Reshaping a nanobody against a four helix bundle

A lone phenylalanine sits among the lysines, serines and isoleucines of one site on the target, a bacterial four helix bundle protein.

The target sequence is: MGNKDIVDRTYSFALRVIKLVSSLPHNKVCEVIGGQLLRSGTSVGANMEEAQAAYSKKEFCNKIGISHKEARESNYWLRLLKDSGQVKAELIKNITSESEEIVKILFSIGKKSKMTVK

The binder is a nanobody, which starts as: EVQLVESGGGLVKPGGSLRLSCAASGFTFSDYLMAWFRQAPGKEREFVSAIKDPGYILYARSVKGRFTISRDNAKNSLYLQMNSLRAEDTAVYYCAAANDLWRPRSPENYDYWGQGTLVTVSS

Predicted complex (target, then binder):
């Protein structure tokens, strides 16, 4: 991902999640975990888009917070896929690392936004 | 007293490059969301780009891939590297600062404004 715009970054993350989930082994574990990851991973960007369209500062903070929680959930599912041996570590390493960076970024945005509400 | 002073504007041919700078004083620079806006004759001021830190950067669609925003908190300075310039990039470019992240694309979100620097892209 060569683009550092945060809206594009979360959109690209969603696309990478879709690609990963589409490539998962066809078994019960991957169906269940992959489904959860697909929902949470695409919701990161969806809530970022909603934050950009917020009608109030309170709504903005709320949508950033939801996006942050979805990113943390996505990281959890990615780590489960890796640590359960369902996907080769080298194939999931970069998307897992990106999810960690997105979590940090969204936390920082949320923290700053809450401070300025007051 | 808060001051934002832009520099680096000028005349450039299509496809050329310019680097804009904005020197800030009178507030805690690192606490603020910094942005570039531009205004062409007869048009409303439009969002170009904003940056708080490396994780919170935004670009207008029309400049994405061609412009790069950056900041140096130690020097209280904001920058805009403009590459592959086009005639439609001709405008007065304004530096702006806000203590709020929620409406980075809206001029009314910004507390402080510079006086602008003219960029003209012409053959």
């Amino acid at each position: 991902m060569g683009n550092k715009d945060i809206v594009d970054r979360t959109y690209s993350f969603a696309l990478r999640v879709i690609k990963l989930v589409s490539s998962l082994p066809h078994n019960k574990v991957c169906e269940v975990i992959g489904g959860q990851l697909l929902r949470s991973g695409t919701s990161v960007g969806a809530n970022m888009e909603e934050a950009q369209a917020a009608y109030s500062k309170k709504e903005f903070c709320n949508k950033i917070g939801i996006s942050h929680k979805e990113a943390r959930e996505s990281n959890y599912w990615l780590r489960l896929l890796k640590d359960s041996g369902q996907v080769k570590a080298e194939l999931i390493k970069n998307i897992t690392s990106e999810s960690e960076e997105i979590v940090k970024i969204l936390f920082s945005i949320g923290k700053k936004s809450k401070m300025t509400v007051k | 007293e808060v001051q934002l002073v832009e520099s680096g504007g000028g005349l450039v041919k299509p496809g050329g490059s310019l680097r804009l700078s904005c020197a800030a004083s009178g507030f805690t620079f690192s606490d603020y969301l910094m942005a570039w806006f531009r205004q062409a004759p007869g048009k409303e001021r439009e969002f170009v780009s904003a940056i708080k830190d490396p994780g919170y950067i935004l670009y207008a669609r029309s400049v994405k891939g061609r412009f790069t925003i950056s900041r140096d908190n130690a020097k209280n300075s904001l920058y805009l590297q403009m590459n592959s310039l086009r005639a439609e990039d001709t405008a007065v470019y304004y530096c702006a600062a806000a203590n709020d992240l929620w409406r980075p694309r809206s001029p009314e979100n910004y507390d402080y404004w510079g006086q602008g620097t003219l960029v003209t892209v012409s053959s």

All structures and effects described here are computed predictions, not measurements. Numbering is sequential along each chain. Each design makes one or two swaps in the reference, the best binder so far, and only a design that improves on it is carried forward.

The first swap is W102M. Trp102, in the binder's CDR3 loop, lies against the target's Ala54, Tyr55, Ser56, Lys57 and Phe60. Should W102M be adopted, the target is predicted to be held far more weakly. Methionine reaches all of these but Ala54, and binder Asp100 loses its salt bridge to Lys57. A flexible chain probably covers this surface less well than a flat ring.

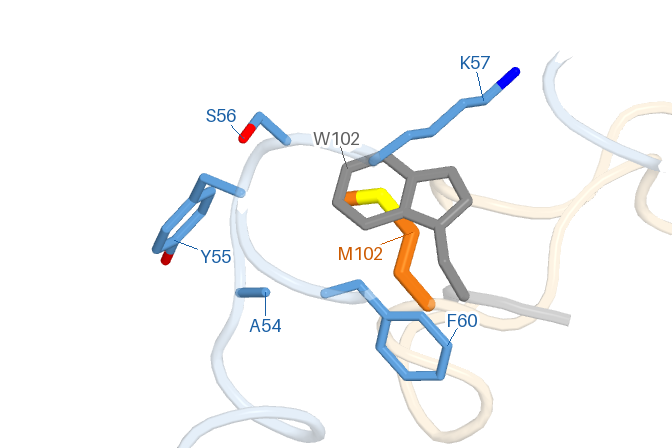
W102M beside target Ala54 to Lys57 and Phe60, with the old side chain gray, the new one orange and the target's residues blue. Here and below, any dashes link polar atoms that lie close in one sampled model; a bond that most other predictions lack is treated as absent in the text.

Next come K52R and N109R. Lys52 in CDR2 rests on target Lys112, while Asn109 in CDR3 has no steady partner. Through these swaps predicted affinity rises, and the design becomes the reference. Arg52 stays against Lys112 despite their like charges, and Arg109 makes no lasting contact. Binder Asp53 gains a salt bridge to Lys112, and binder Tyr56 and Leu101 reach target Phe60. These gains may help, but neither swap can be credited alone.

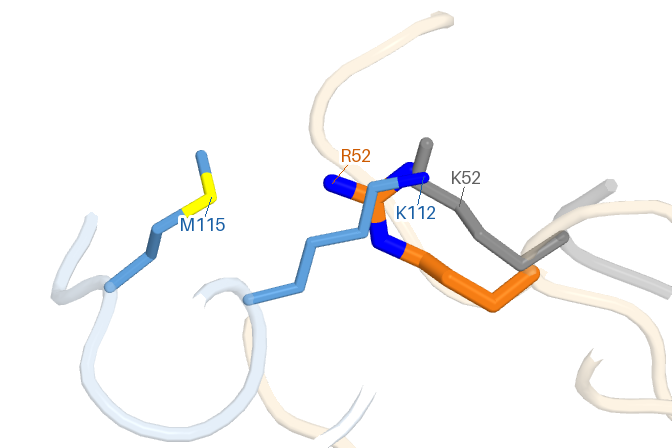
K52R beside target Lys112 and Met115.

D53G removes the CDR2 side chain that pairs with target Lys112. This variant's computed affinity decreases. Glycine finds no partner, and binder Arg52 stops resting on Lys112. The lost charge or a looser loop may outweigh the hydrogen bonds that binder Asp31 and Asn99 gain to that lysine.

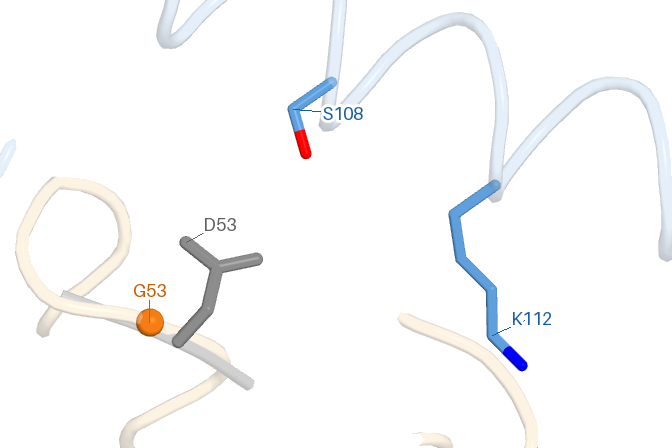
D53G beside target Ser108 and Lys112.

D31K and L58F change a CDR1 aspartate that grazes target Val117 and a CDR2 leucine lying on target Ile6. Carrying both, the binder is expected to bind far worse than the reference. It cannot be placed on the target with confidence, so there are no contacts to show which swap is responsible.

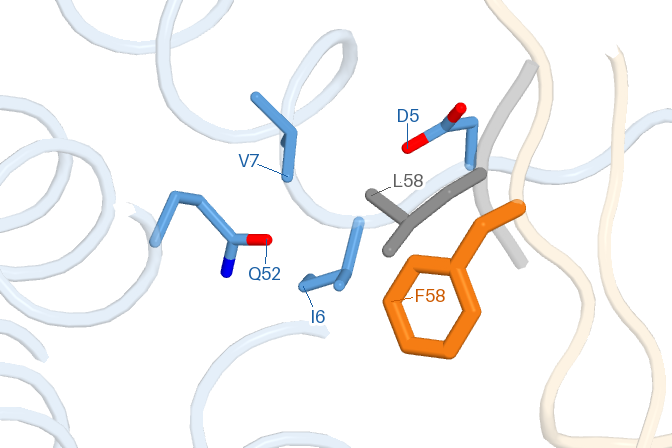
L58F beside target Asp5, Ile6, Val7 and Gln52.

Y56I is paired with L101M. Tyr56 in CDR2 touches target Ile6, Phe60 and Ile109, and Leu101 in CDR3 touches Phe60, Lys112 and Ser113. For this pair, modelled binding is much lower. Ile56 keeps only Ile109, and Met101 only Phe60. Thinner packing over this hydrophobic patch is the likely cause, though each swap's share is unknown.

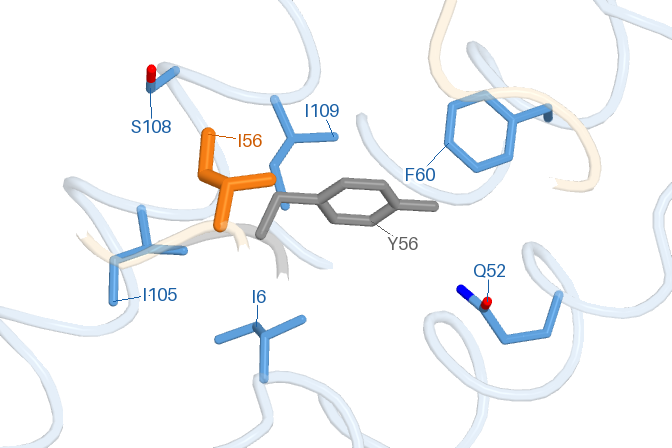
Y56I among target Ile6, Phe60, Ile109 and their neighbours.

L101E puts a charge in place of that same leucine, beside target Phe60, Lys112 and Ser113. Relative to the reference, predicted binding deteriorates sharply. Glu101 still meets Phe60 and hydrogen bonds to Ser113, but forms no salt bridge with Lys112. The new bond probably cannot repay the cost of stripping water from a carboxylate beside a nonpolar ring.

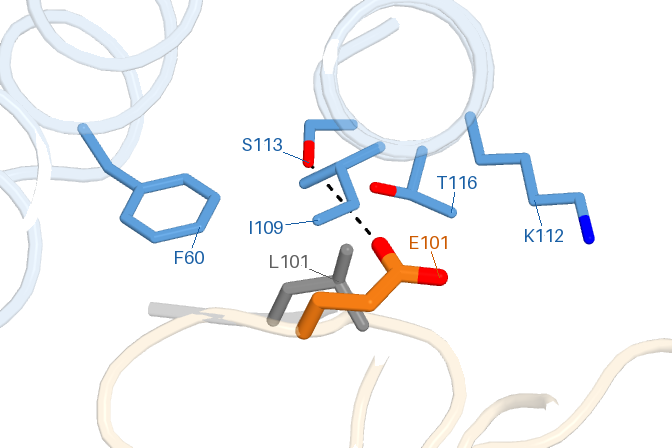
L101E among target Phe60, Ile109, Lys112, Ser113 and Thr116.

Y32M replaces a CDR1 tyrosine that leans on target Val117. Should it be adopted, the modelled hold on the target weakens. Met32 has no regular contact, and binder Tyr56 leaves Phe60, suggesting that the ring at position 32 helps seat the binder.

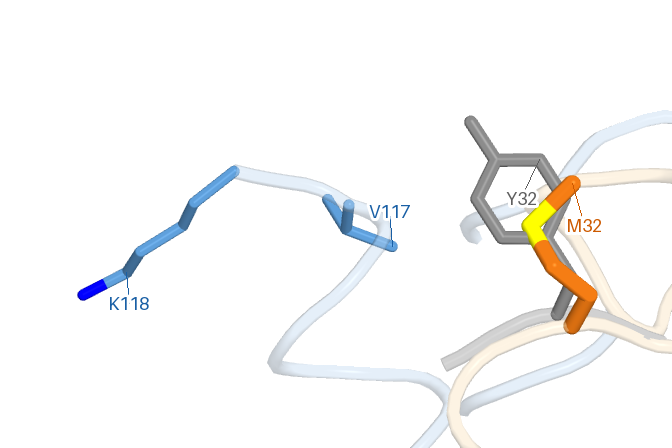
Y32M beside target Val117 and Lys118.

N99K and W102F both fall in CDR3. Asn99 touches target Val117 and hydrogen bonds to its backbone, while Trp102 covers target Tyr55 to Lys57 and Phe60. Through these swaps, expected affinity falls. Phe102 keeps the same partners, but Lys99 only brushes Thr116. Either the lost hydrogen bond or the smaller ring could be responsible.

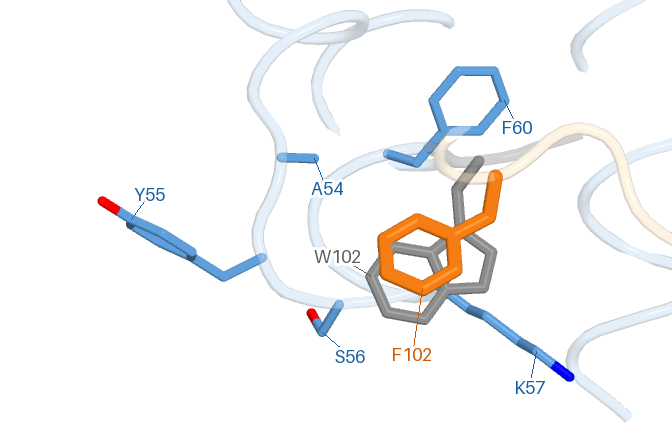
W102F beside target Ala54 to Lys57 and Phe60.

R52W exchanges the arginine lying against target Lys112 for an uncharged ring. The variant's predicted affinity increases, making it the new reference. Trp52 spreads over target Ser108, Ile109 and Lys112. Binder Asp53 trades its salt bridge for a hydrogen bond to Ser108, and the backbone of binder Asp31 bonds to Lys112 again. The ring plausibly suits the lysine's hydrocarbon stem without repelling its charged tip.

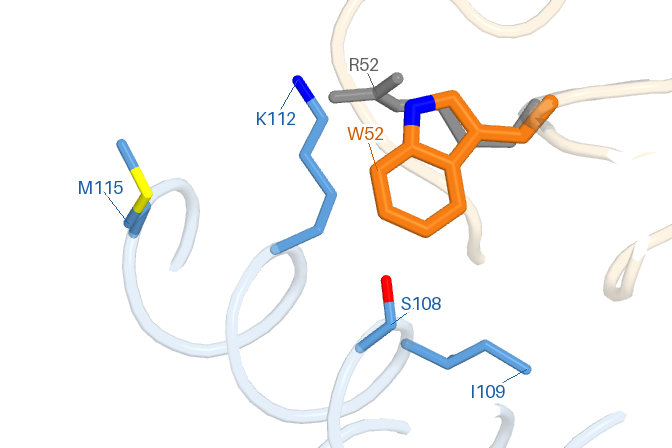
R52W beside target Ser108, Ile109, Lys112 and Met115.

R103K alters a CDR3 arginine that only skims target Ala54. Carrying it, the binder is predicted to bind much like the reference, which stays in place. Lysine keeps both the charge and the glancing contact, so the interface probably registers little difference.

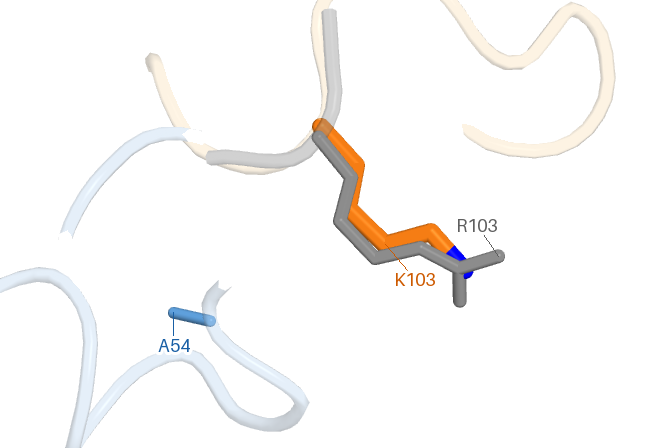
R103K beside target Ala54.

L101P replaces the leucine that now sits against target Phe60, Ile109 and Lys112. For this swap, computed binding is far lower. Proline retains only Phe60, and binder Asn99 loses a hydrogen bond to Lys112. Proline likely lacks the reach to fill this space, and its constrained backbone may also bend the loop.

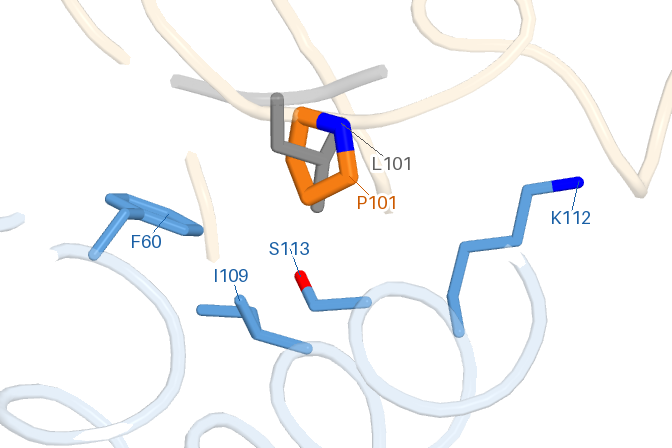
L101P among target Phe60, Ile109, Lys112 and Ser113.

L58Y and Y59Q are neighbours in CDR2. Leu58 touches target Ile6 and Gln52, while Tyr59 lies on target Asp5 and makes a backbone hydrogen bond to it. Against the reference, predicted binding deteriorates greatly. Tyr58 adds a hydrogen bond to Gln52. Gln59 keeps the backbone bond but shifts its packing from Asp5 to Asn3, bonding to that residue's backbone too. These contacts do not explain so large a loss, a reminder that extra hydrogen bonds need not mean a better design.

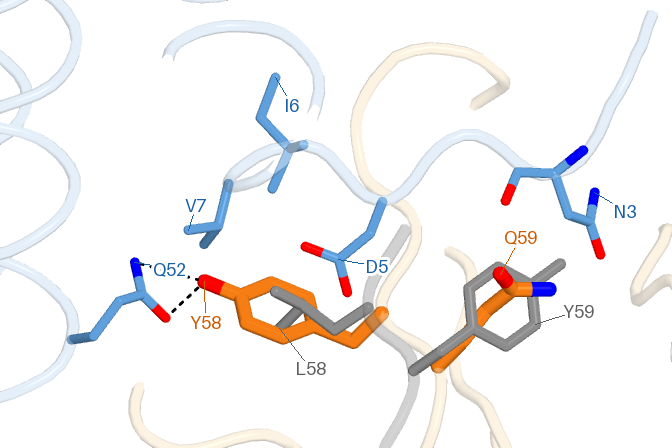
L58Y and Y59Q beside target Asn3, Asp5, Ile6, Val7 and Gln52.

W102Y offers another ring in place of the tryptophan on target Tyr55 to Lys57 and Phe60. Should it be adopted, the target is expected to be held about as tightly, so the reference keeps Trp102. Tyrosine preserves those contacts, adds Ala54 and hydrogen bonds to the backbone of Tyr55 and Ser56. Its hydroxyl may make up for its smaller surface.

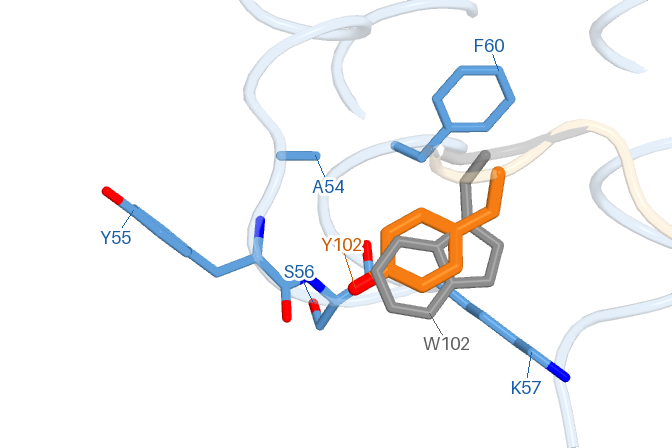
W102Y beside target Ala54 to Lys57 and Phe60.

G55L is combined with W102F. The binder's Gly55, in CDR2, scarcely reaches target Ile6 and Ile105, while Trp102 covers the same target loop and Phe60. Through this pair, modelled affinity falls. Leu55 settles on Ile105 and Phe102 still covers the loop, but binder Asp53 loses its bond to Ser108. CDR2 may need glycine's flexibility, or position 102 may prefer a ring that can donate a hydrogen bond.

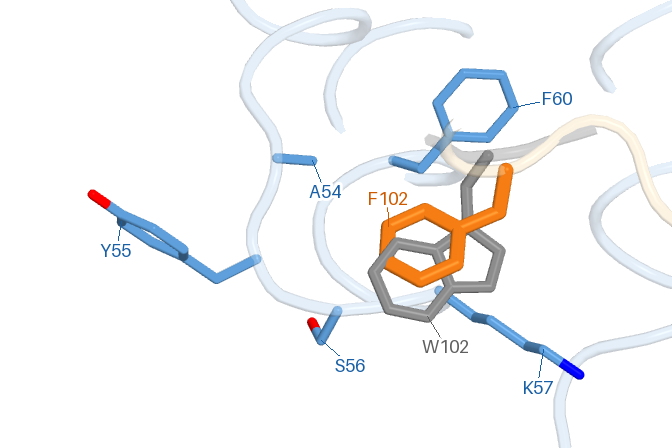
W102F beside target Ala54, Tyr55, Ser56, Lys57 and Phe60.

L101V and R105H shorten the leucine on target Phe60, Ile109 and Lys112 and replace a CDR3 arginine that grazes target Asp5. This variant's predicted affinity decreases. Both Val101 and binder Trp52 fall out of contact with Ile109, while His105 merely brushes Gln52. Valine's shorter reach would fit the other results at position 101, although the histidine may contribute.

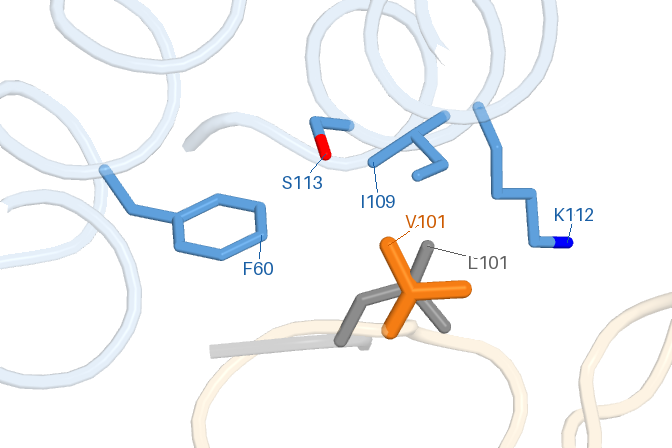
L101V among target Phe60, Ile109, Lys112 and Ser113.

W52Y and R105Y replace the tryptophan on target Ser108, Ile109 and Lys112 and the arginine near target Asp5. Carrying both, the binder is predicted to bind better, and it becomes the reference. Tyr52 keeps only Lys112, Tyr105 skims Gln52, and binder Tyr59 gains a hydrogen bond to the backbone of target Asn3. The contacts do not clearly explain the gain, and either swap could supply it.

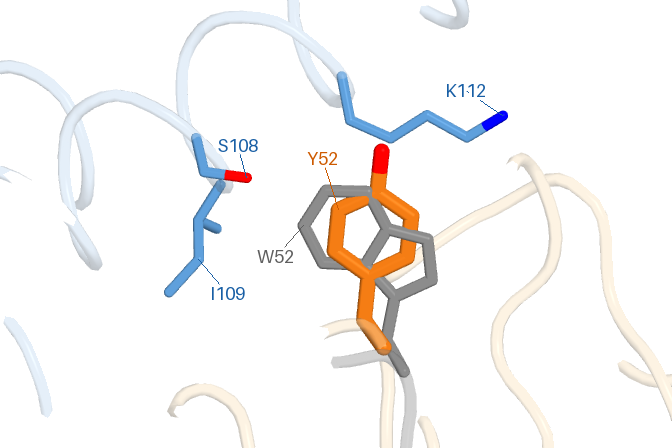
W52Y beside target Ser108, Ile109 and Lys112.

This design is the best overall. It differs from the start by K52Y, R105Y and N109R, its interface is confidently modelled, and its predicted binding is far better.

Its sequence is: EVQLVESGGGLVKPGGSLRLSCAASGFTFSDYLMAWFRQAPGKEREFVSAIYDPGYILYARSVKGRFTISRDNAKNSLYLQMNSLRAEDTAVYYCAAANDLWRPYSPERYDYWGQGTLVTVSS

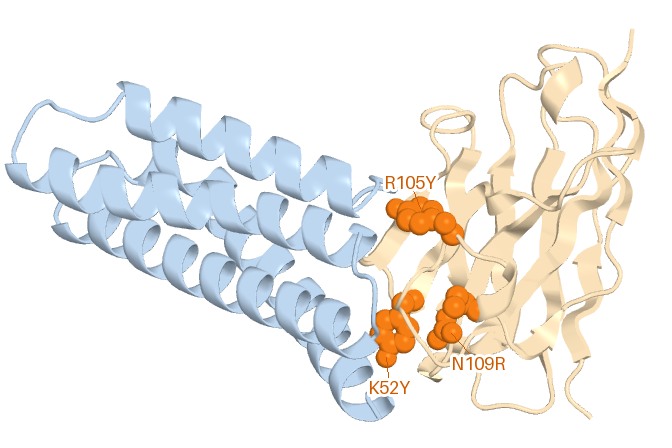
The final complex, with the target pale blue, the binder pale orange and the side chains that differ from the start as orange spheres.

Against this target, the predictions favor leucine at binder position 101, where it spans target Phe60, Ile109 and Lys112. They favor tryptophan or tyrosine at 102, over the target loop around Tyr55, and an uncharged aromatic ring at 52, beside Lys112. Binder Tyr56 to Tyr59 lie along the target's N-terminal stretch and seem best retained, although they are changed only in paired swaps. Binder Tyr32 and Asp53 are also worth keeping, while position 103 accepts arginine or lysine. Tyr105 and Arg109 accompany predicted gains, but their own worth is untested.

The predictions disfavor glutamate or proline at 101 and methionine at 102. More broadly, they argue against giving up close packing around the target's Phe60 and Ile109, even in exchange for a new hydrogen bond.